Interviewer: The target is a GYD domain-containing protein from Gammaproteobacteria: MLKKLALSIVVSFLFSSGWVVADEQVKNMKLYLMIGQPNSETWAGIVKNETDMSIDGRKGIEAMGGEMLGFYIGVGEMKNYAIVAFPDSFDVSRIVFTRAMQGVMDDIQFIEIMSTEKAQEVFKAINATQIGGNA

The starting minibinder is: NKLSKEKLQDIIIFLVFFVINFPGKDQVDKHAEKDKEKFKKFLKERGVEDIDYYIDVFDKVVEARKNGEDAIEKIVELLLN

Here is the predicted structure of the unmutated complex.
Amino acid sequence: MLKKLALSIVVSFLFSSGWVVADEQVKNMKLYLMIGQPNSETWAGIVKNETDMSIDGRKGIEAMGGEMLGFYIGVGEMKNYAIVAFPDSFDVSRIVFTRAMQGVMDDIQFIEIMSTEKAQEVFKAINATQIGGNA
Amino acid sequence: NKLSKEKLQDIIIFLVFFVINFPGKDQVDKHAEKDKEKFKKFLKERGVEDIDYYIDVFDKVVEARKNGEDAIEKIVELLLN
Repeated sequence: MLKKLALSIVVSFLFSSGWVVADEQVKNMKLYLMIGQPNSETWAGIVKNETDMSIDGRKGIEAMGGEMLGFYIGVGEMKNYAIVAFPDSFDVSRIVFTRAMQGVMDDIQFIEIMSTEKAQEVFKAINATQIGGNA
Repeated sequence: NKLSKEKLQDIIIFLVFFVINFPGKDQVDKHAEKDKEKFKKFLKERGVEDIDYYIDVFDKVVEARKNGEDAIEKIVELLLN
């Protein structure tokens, strides 16, 4: 709790001060759909212990330097789905391959995504390059 | 002495996902010895020099979970401070 509060305070100061560090945080995040498939023993433990996976999940993503925007359980698929953001400098494939080496997860995928607002910016940029006689 | 950032990231990933995959005290206790051997092998394969230090971190993370403490916070405390 205190570490989460201290992190929030530091982030607030960075944004309010207008320092270069605040600009770096804002510019450099990629968004991902993270799809995990815990094995059956893990699911049995989650159910038995009535675990809210999002608690340790959020803390774990934050410990890696990321942010968790949402976490969901796939109904009927025995998968979990998270919206996560990581700095551009973070190589998400390290998560995939390190978890594969552990042998505790049946599958994990990261699918880079963007907001519909960001996608619209891309579409406008594409159209601007091709506008000439087509408009 | 000092790990590369990439090796430290990989160690944190391993420990975080160990904690996440074994949420109950009984599961942690049941799997701790087996997964400690996997972790030791993982450290050796990555050329980590101070393996005993990271095995001690693993043991402390396991103990935190068994005591009902915040195991992820323990990882952060031991490796990011």

Designer: All structures and binding outcomes here are computer predictions rather than measurements.

Interviewer: The first step makes E6→D, I20→T and D70→R in the binder. E6 rests on target R94, I20 on target D56, and D70 forms a salt bridge with target K59. Is predicted binding up, down or flat?

Designer: Far down, and the binder cannot be placed reliably. Arginine may repel K59, while the shorter side chains may lose packing, but the three effects can't be separated. The starting design remains the parent.

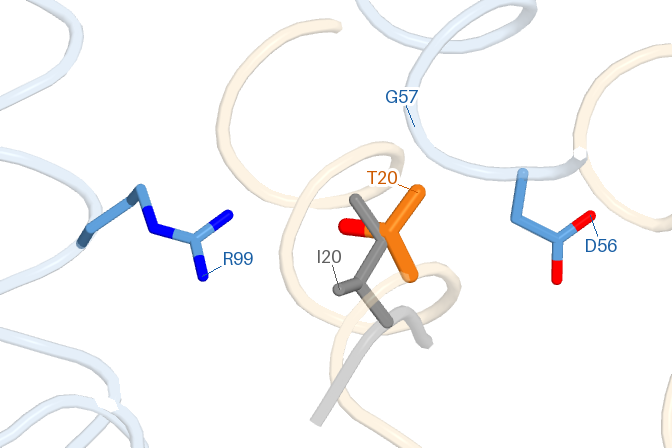
Binder edit I20→T near target D56, G57 and R99, with the old side chain gray, the new one orange and target residues blue. These views use one predicted model apiece and draw its polar contacts as dashes; a bond that most other predictions lack is treated as absent in the text.

Interviewer: Next come D10→E, I13→E and F42→P. D10 pairs with the target's R94, I13 sits among its M64, R94, I95 and T98, and F42 touches its T98. Does the prediction raise, lower or preserve binding?

Designer: It lowers it sharply, leaving no dependable complex. A charge in the largely greasy site around position 13 and a proline within the binder's second helix are both plausible causes. The edits are dropped.

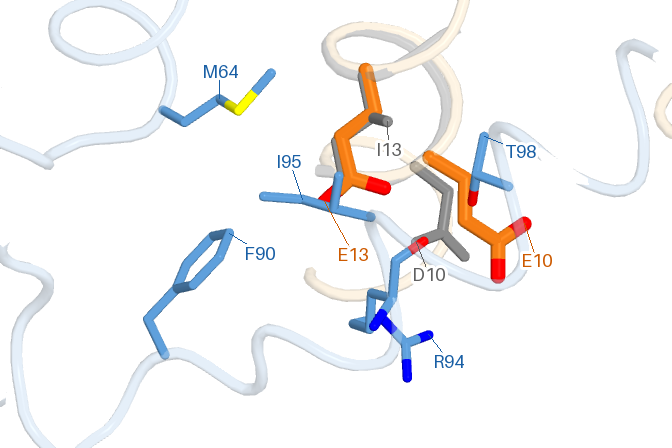
I13→E and D10→E, laid onto the parent's pose, with target M64, F90, R94, I95 and T98.

Interviewer: Now I13→T, V16→I and I72→V. I13 has those four neighbors, V16 lies against target G60 and M64, and I72 against target D56 and K59. Likely stickier?

Designer: No, it is predicted to be less sticky, so the parent stays. T13 keeps only target I95 and T98, I16 only G60, and V72 only K59. Binder Q27 reaches target G45, but binder N21 loses its backbone hydrogen bond to target T42. Thinner packing probably contributes.

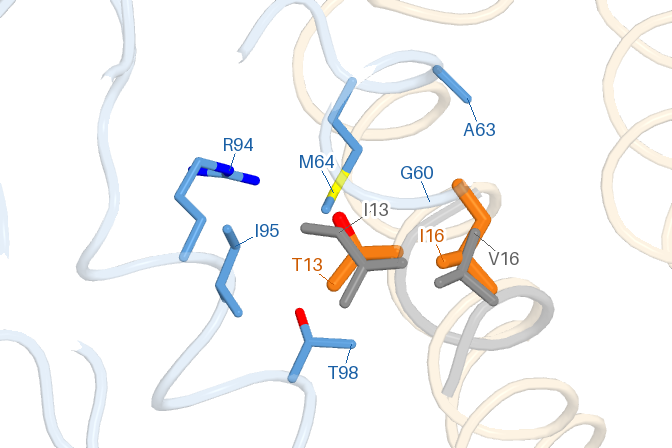
I13→T and V16→I with target G60, A63, M64, R94, I95 and T98.

Interviewer: Take I13→L alone, in that same site lined by target M64, R94, I95 and T98. True or false: predicted binding strengthens.

Designer: False; it gets much weaker, with no trustworthy placement, and the edit is discarded. Leucine matches isoleucine in size and greasiness, so the site appears to read shape. Isoleucine branches next to the backbone, as does threonine, which at least kept a defined complex.

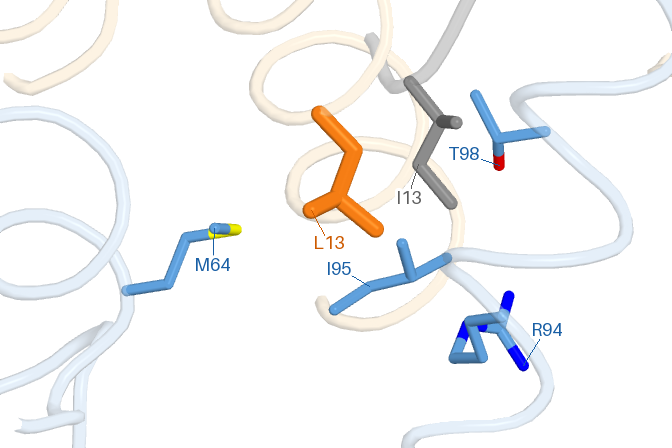
I13→L with target M64, R94, I95 and T98.

Interviewer: V16→A shortens a side chain that meets target G60 and M64. Better binder, worse or equivalent?

Designer: Equivalent in the prediction, and not adopted. Alanine only grazes those residues. Binder D26 gains target K48 and N49, and binder Q27 gains G45, while N21's bond to target T42 goes. Either valine contributes little or the new contacts compensate.

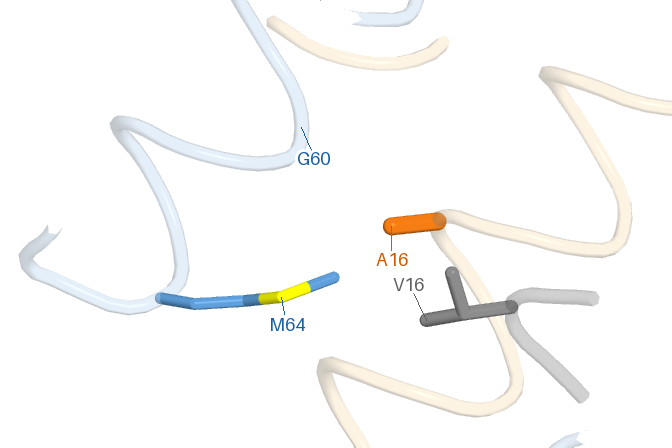
V16→A with target G60 and M64.

Interviewer: Then N21→V, at the end of the first helix. N21 touches target T42 and V104 and makes that backbone hydrogen bond to T42. Up, down or flat?

Designer: Predicted binding is down, so N21 stays. Valine keeps the hydrogen bond and lies against target V104 and M105, but its packing with T42 goes, and binder F17 loses target M64. A branched, greasy residue here may shift how the helix sits.

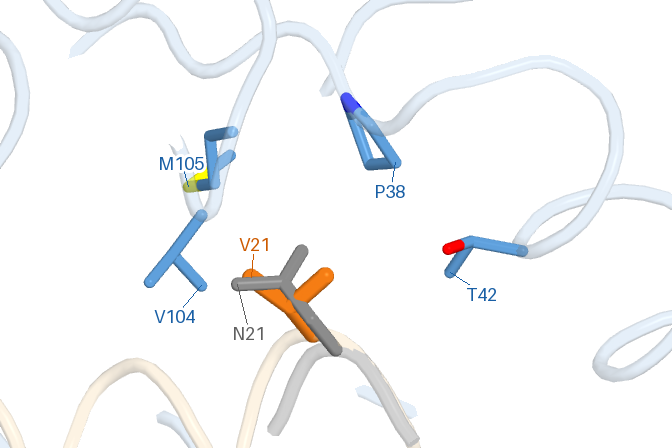
N21→V with target P38, T42, V104 and M105.

Interviewer: A32→S changes a second-helix residue with no lasting target contact. Does it raise, lower or preserve binding?

Designer: It raises predicted binding, and this becomes the parent. Serine makes no lasting contact either. Binder D26 gains a hydrogen bond to target N49, binder Q27 meets target G45, and N21's bond to target T42 disappears. Similar shifts accompanied V16→A without benefit, so the contacts don't explain the gain.

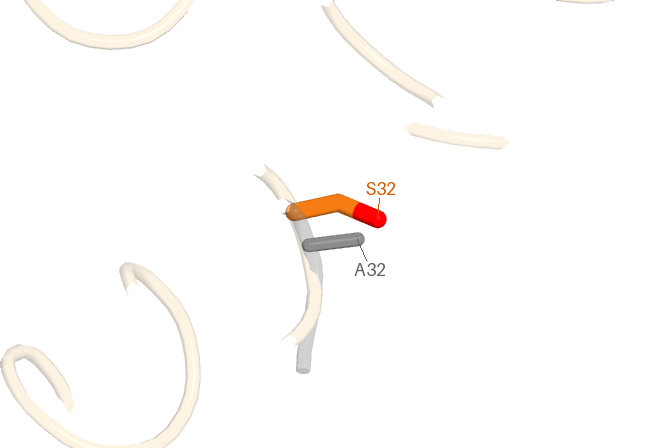
A32→S, with no target residue close enough to draw.

Interviewer: On that parent come I20→M, K30→Y and F42→D. I20 covers target D56 and G57, K30 forms a salt bridge with target E41, and F42 leans on target T98 and M101. Likely stickier?

Designer: No, far less sticky in the prediction, with the binder's position uncertain. Tyrosine cannot replace the salt bridge, and aspartate puts charge where a hydrophobic ring sat. Either could matter, as could the methionine. None is kept.

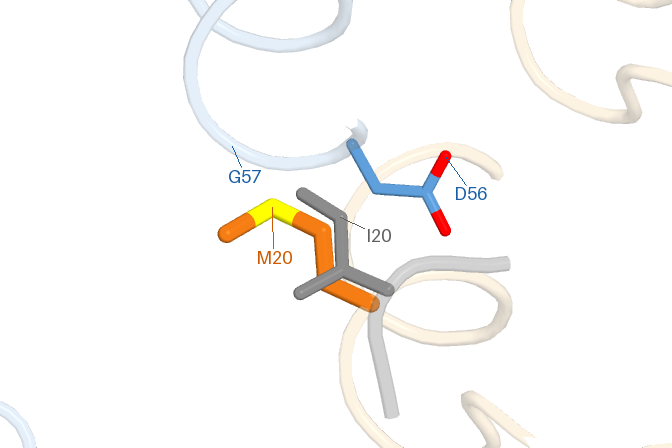
I20→M with target D56 and G57.

Interviewer: Next are I20→Y, D26→Q and I72→Y. I20 touches the target's D56 and G57, and I72 its D56, K59 and G60. D26 forms a salt bridge with its K48 and a hydrogen bond with its N49. True or false: binding strengthens.

Designer: False; predicted binding gets weaker, and the parent stands. Y20 touches target D56 and M105 and hydrogen-bonds to N80. Y72 keeps its neighbors and adds a hydrogen bond to D56. But Q26 has no steady partner, and binder Q27 leaves target G45. The additions may not repay those losses.

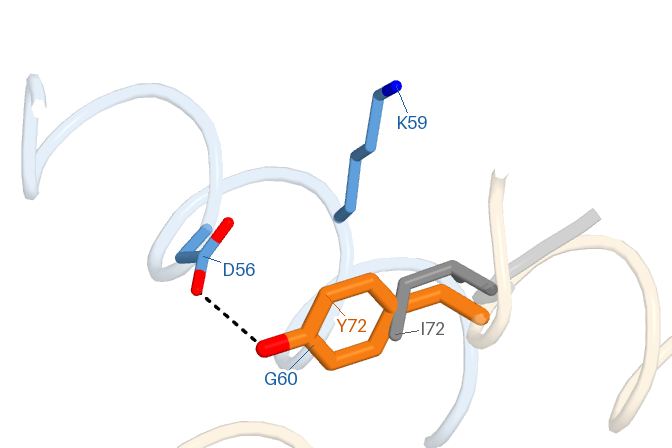
I72→Y with target D56, K59 and G60.

Interviewer: How about F14→L, V19→I and G24→S? F14 lies on target T98 and Q102, with a backbone hydrogen bond to Q102. V19 just brushes target D56, and G24 target N49. Better, worse or equivalent?

Designer: A much worse predicted binder, with no credible docking, so all three are dropped. Leucine may cover less surface than the ring, or the loop may need glycine's flexibility. This step can't tell us which edit is responsible.

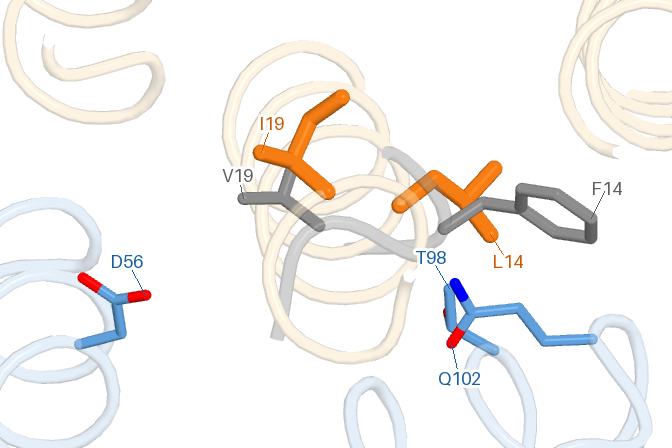
F14→L and V19→I with target D56, T98 and Q102.

Interviewer: Now S4→T, D35→Q and F42→L. S4 has no steady target contact, D35 hardly reaches target Q102, and F42 rests on target T98 and M101. Up, down or flat?

Designer: Up in the prediction, and all three pass into the new parent. Q35 packs against Q102 and hydrogen-bonds to its backbone. L42 retains both contacts, and T4 still has none. Glutamine is longer than aspartate and can donate a hydrogen bond, which is a plausible reason, though no edit is isolated.

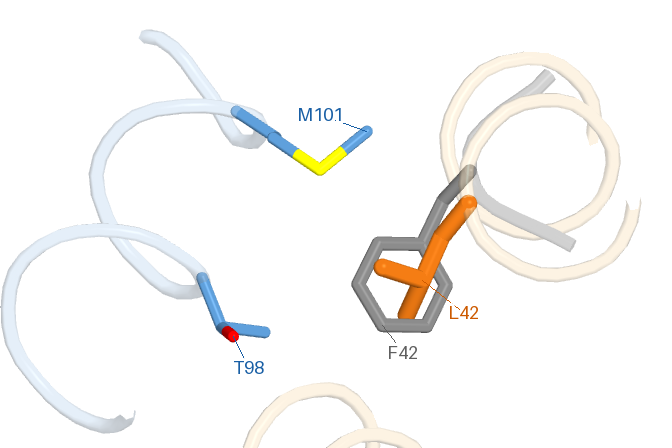
F42→L with target T98 and M101.

Interviewer: Then V16→A, N21→D and Q27→E. In this parent V16 touches target G60, N21 target V104, and Q27 target G45. Is binding raised, lowered or preserved?

Designer: Lowered, by prediction, so these are left behind. D21 keeps V104 and gains a salt bridge with target R99, A16 skims G60 and M64, and E27 has no stable contact. Binder F22 loses target V104, while binder P23 and D26 lose contacts with target N49. Since V16→A was neutral earlier, the new negative charges are likelier causes, perhaps by unsettling that loop.

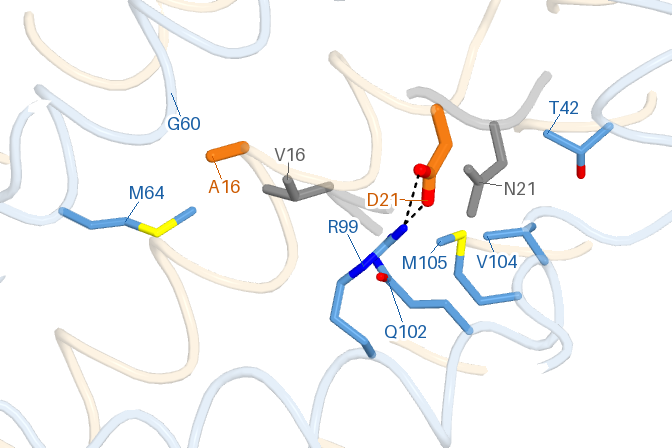
N21→D and V16→A with target T42, G60, M64, R99, Q102, V104 and M105.

Interviewer: Consider E6→R, F18→E and Q35→L. E6 sits against target R94, F18 is on the fringe of target Q102, and Q35 hydrogen-bonds to Q102's backbone. Likely stickier?

Designer: No, far less sticky as predicted, and no convincing complex forms. Arginine could repel R94, leucine's side chain cannot hydrogen-bond, and replacing F18 with a charge may disturb the binder's own packing. The parent is unchanged.

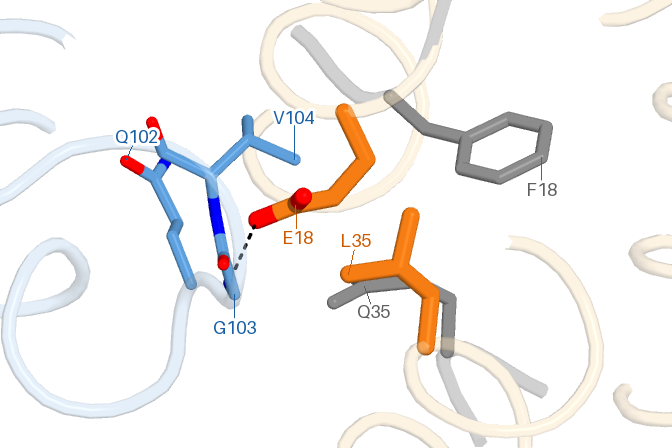
F18→E and Q35→L with target Q102, G103 and V104.

Interviewer: Next, N21→I, K30→N and I72→W. N21 touches the target's V104, K30 pairs with its E41, and I72 lies over its D56, K59 and G60. True or false: binding strengthens.

Designer: False; predicted binding is far weaker, the placement is unreliable, and nothing carries forward. Isoleucine resembles the valine that did poorly at 21, asparagine gives up the salt bridge, and tryptophan may crowd the target helix. Their shares are unknown.

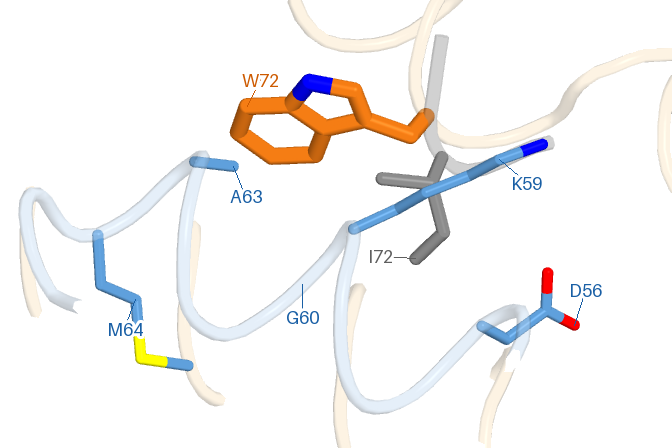
I72→W, laid onto the parent's pose, with target D56, K59, G60, A63 and M64.

Interviewer: Q27→W replaces the glutamine resting on target G45. Better, worse or equivalent?

Designer: A worse predicted binder, so Q27 stays. Tryptophan touches both E41 and G45 on the target, but neighboring binder D26 loses its salt bridge to K48 and its hydrogen bond to N49. The bulky ring probably displaces that part of the binder.

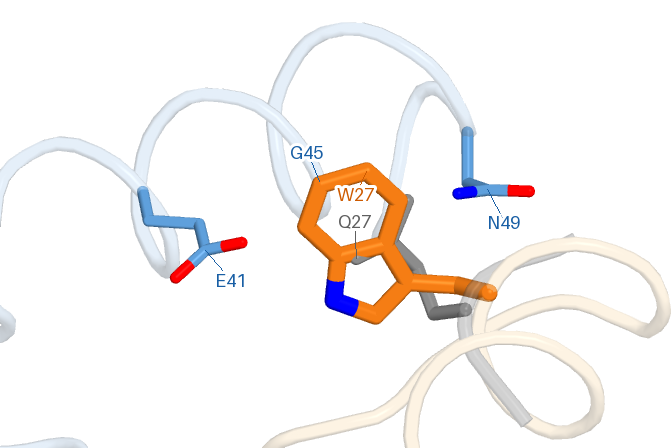
Q27→W with target E41, G45 and N49.

Interviewer: I12→V trims a first-helix residue that only skims target M64. Up, down or flat?

Designer: Flat in the prediction, and not adopted. Valine skims M64 too, so the missing carbon apparently did little at the interface.

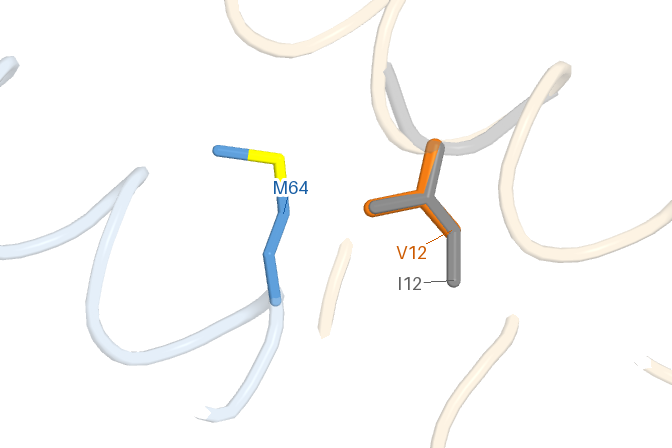
I12→V with target M64.

Interviewer: R46→D reverses a positive charge lying near the target's positive R94. Does it raise, lower or preserve binding?

Designer: It preserves predicted binding, and the parent stays. The like-charge pairing goes, but aspartate finds no steady partner. Any repulsion was probably mild, and the shorter side chain may not reach R94.

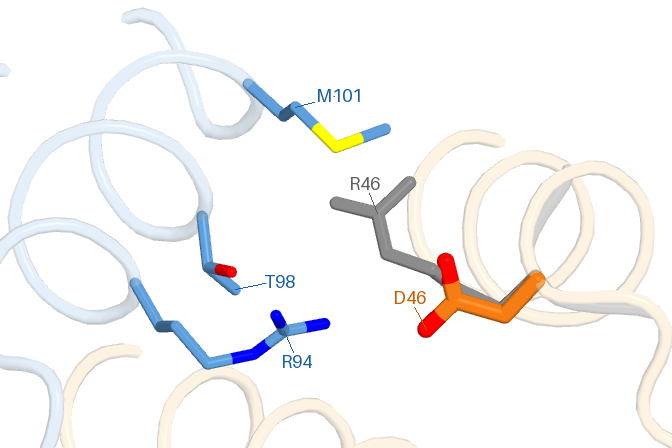
R46→D with target R94, T98 and M101.

Interviewer: Which design comes out best overall?

Designer: The one carrying S4→T, A32→S, D35→Q and F42→L. It is predicted to bind far better than the start, with a confidently modelled interface.

Its sequence is: NKLTKEKLQDIIIFLVFFVINFPGKDQVDKHSEKQKEKFKKLLKERGVEDIDYYIDVFDKVVEARKNGEDAIEKIVELLLN

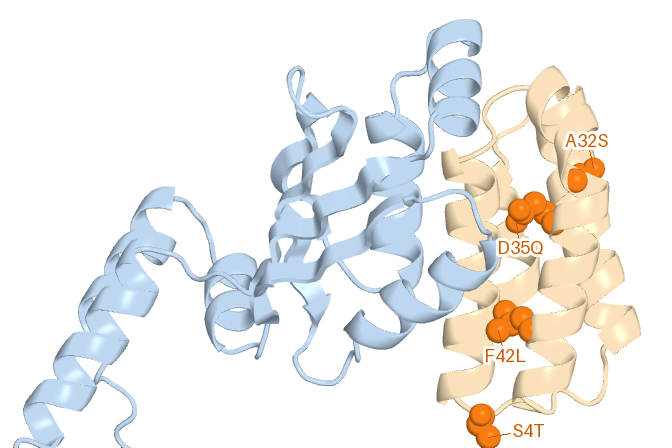
The whole final complex, with the target pale blue, the binder pale orange and side chains that differ from the start as orange spheres.

Interviewer: What does this target want from a binder?

Designer: The predictions favor a hydrophobic first helix lying against target M64, I95, T98 and R99, through binder I13, F14 and F17. Position 13 seems to need isoleucine's particular shape. The support for the two rings comes mainly from their contacts. Binder I20 and I72 cover the target helix around D56 to G60, and L42 suffices against target T98 and M101.

Around that center, they favor matched polar partners: binder D10 with target R94, D26 with K48 and N49, K30 with E41, R65 with D56, and D70 with K59. Binder Q35 and K38 both hydrogen-bond to the backbone of target Q102. Asparagine at 21 and glutamine at 27 fare better than the alternatives tried, and serine at 32 helps for reasons that remain unclear. Positions 12, 16 and 46 each tolerate the smaller residue tested alone.

They disfavor leucine at 13, valine at 21 and bulk at 27. On weaker evidence from combined edits, they also argue against charge at 13 or 42, proline in the second helix, and breaking the salt bridges. Above all, avoid buying a new contact at the cost of established ones nearby.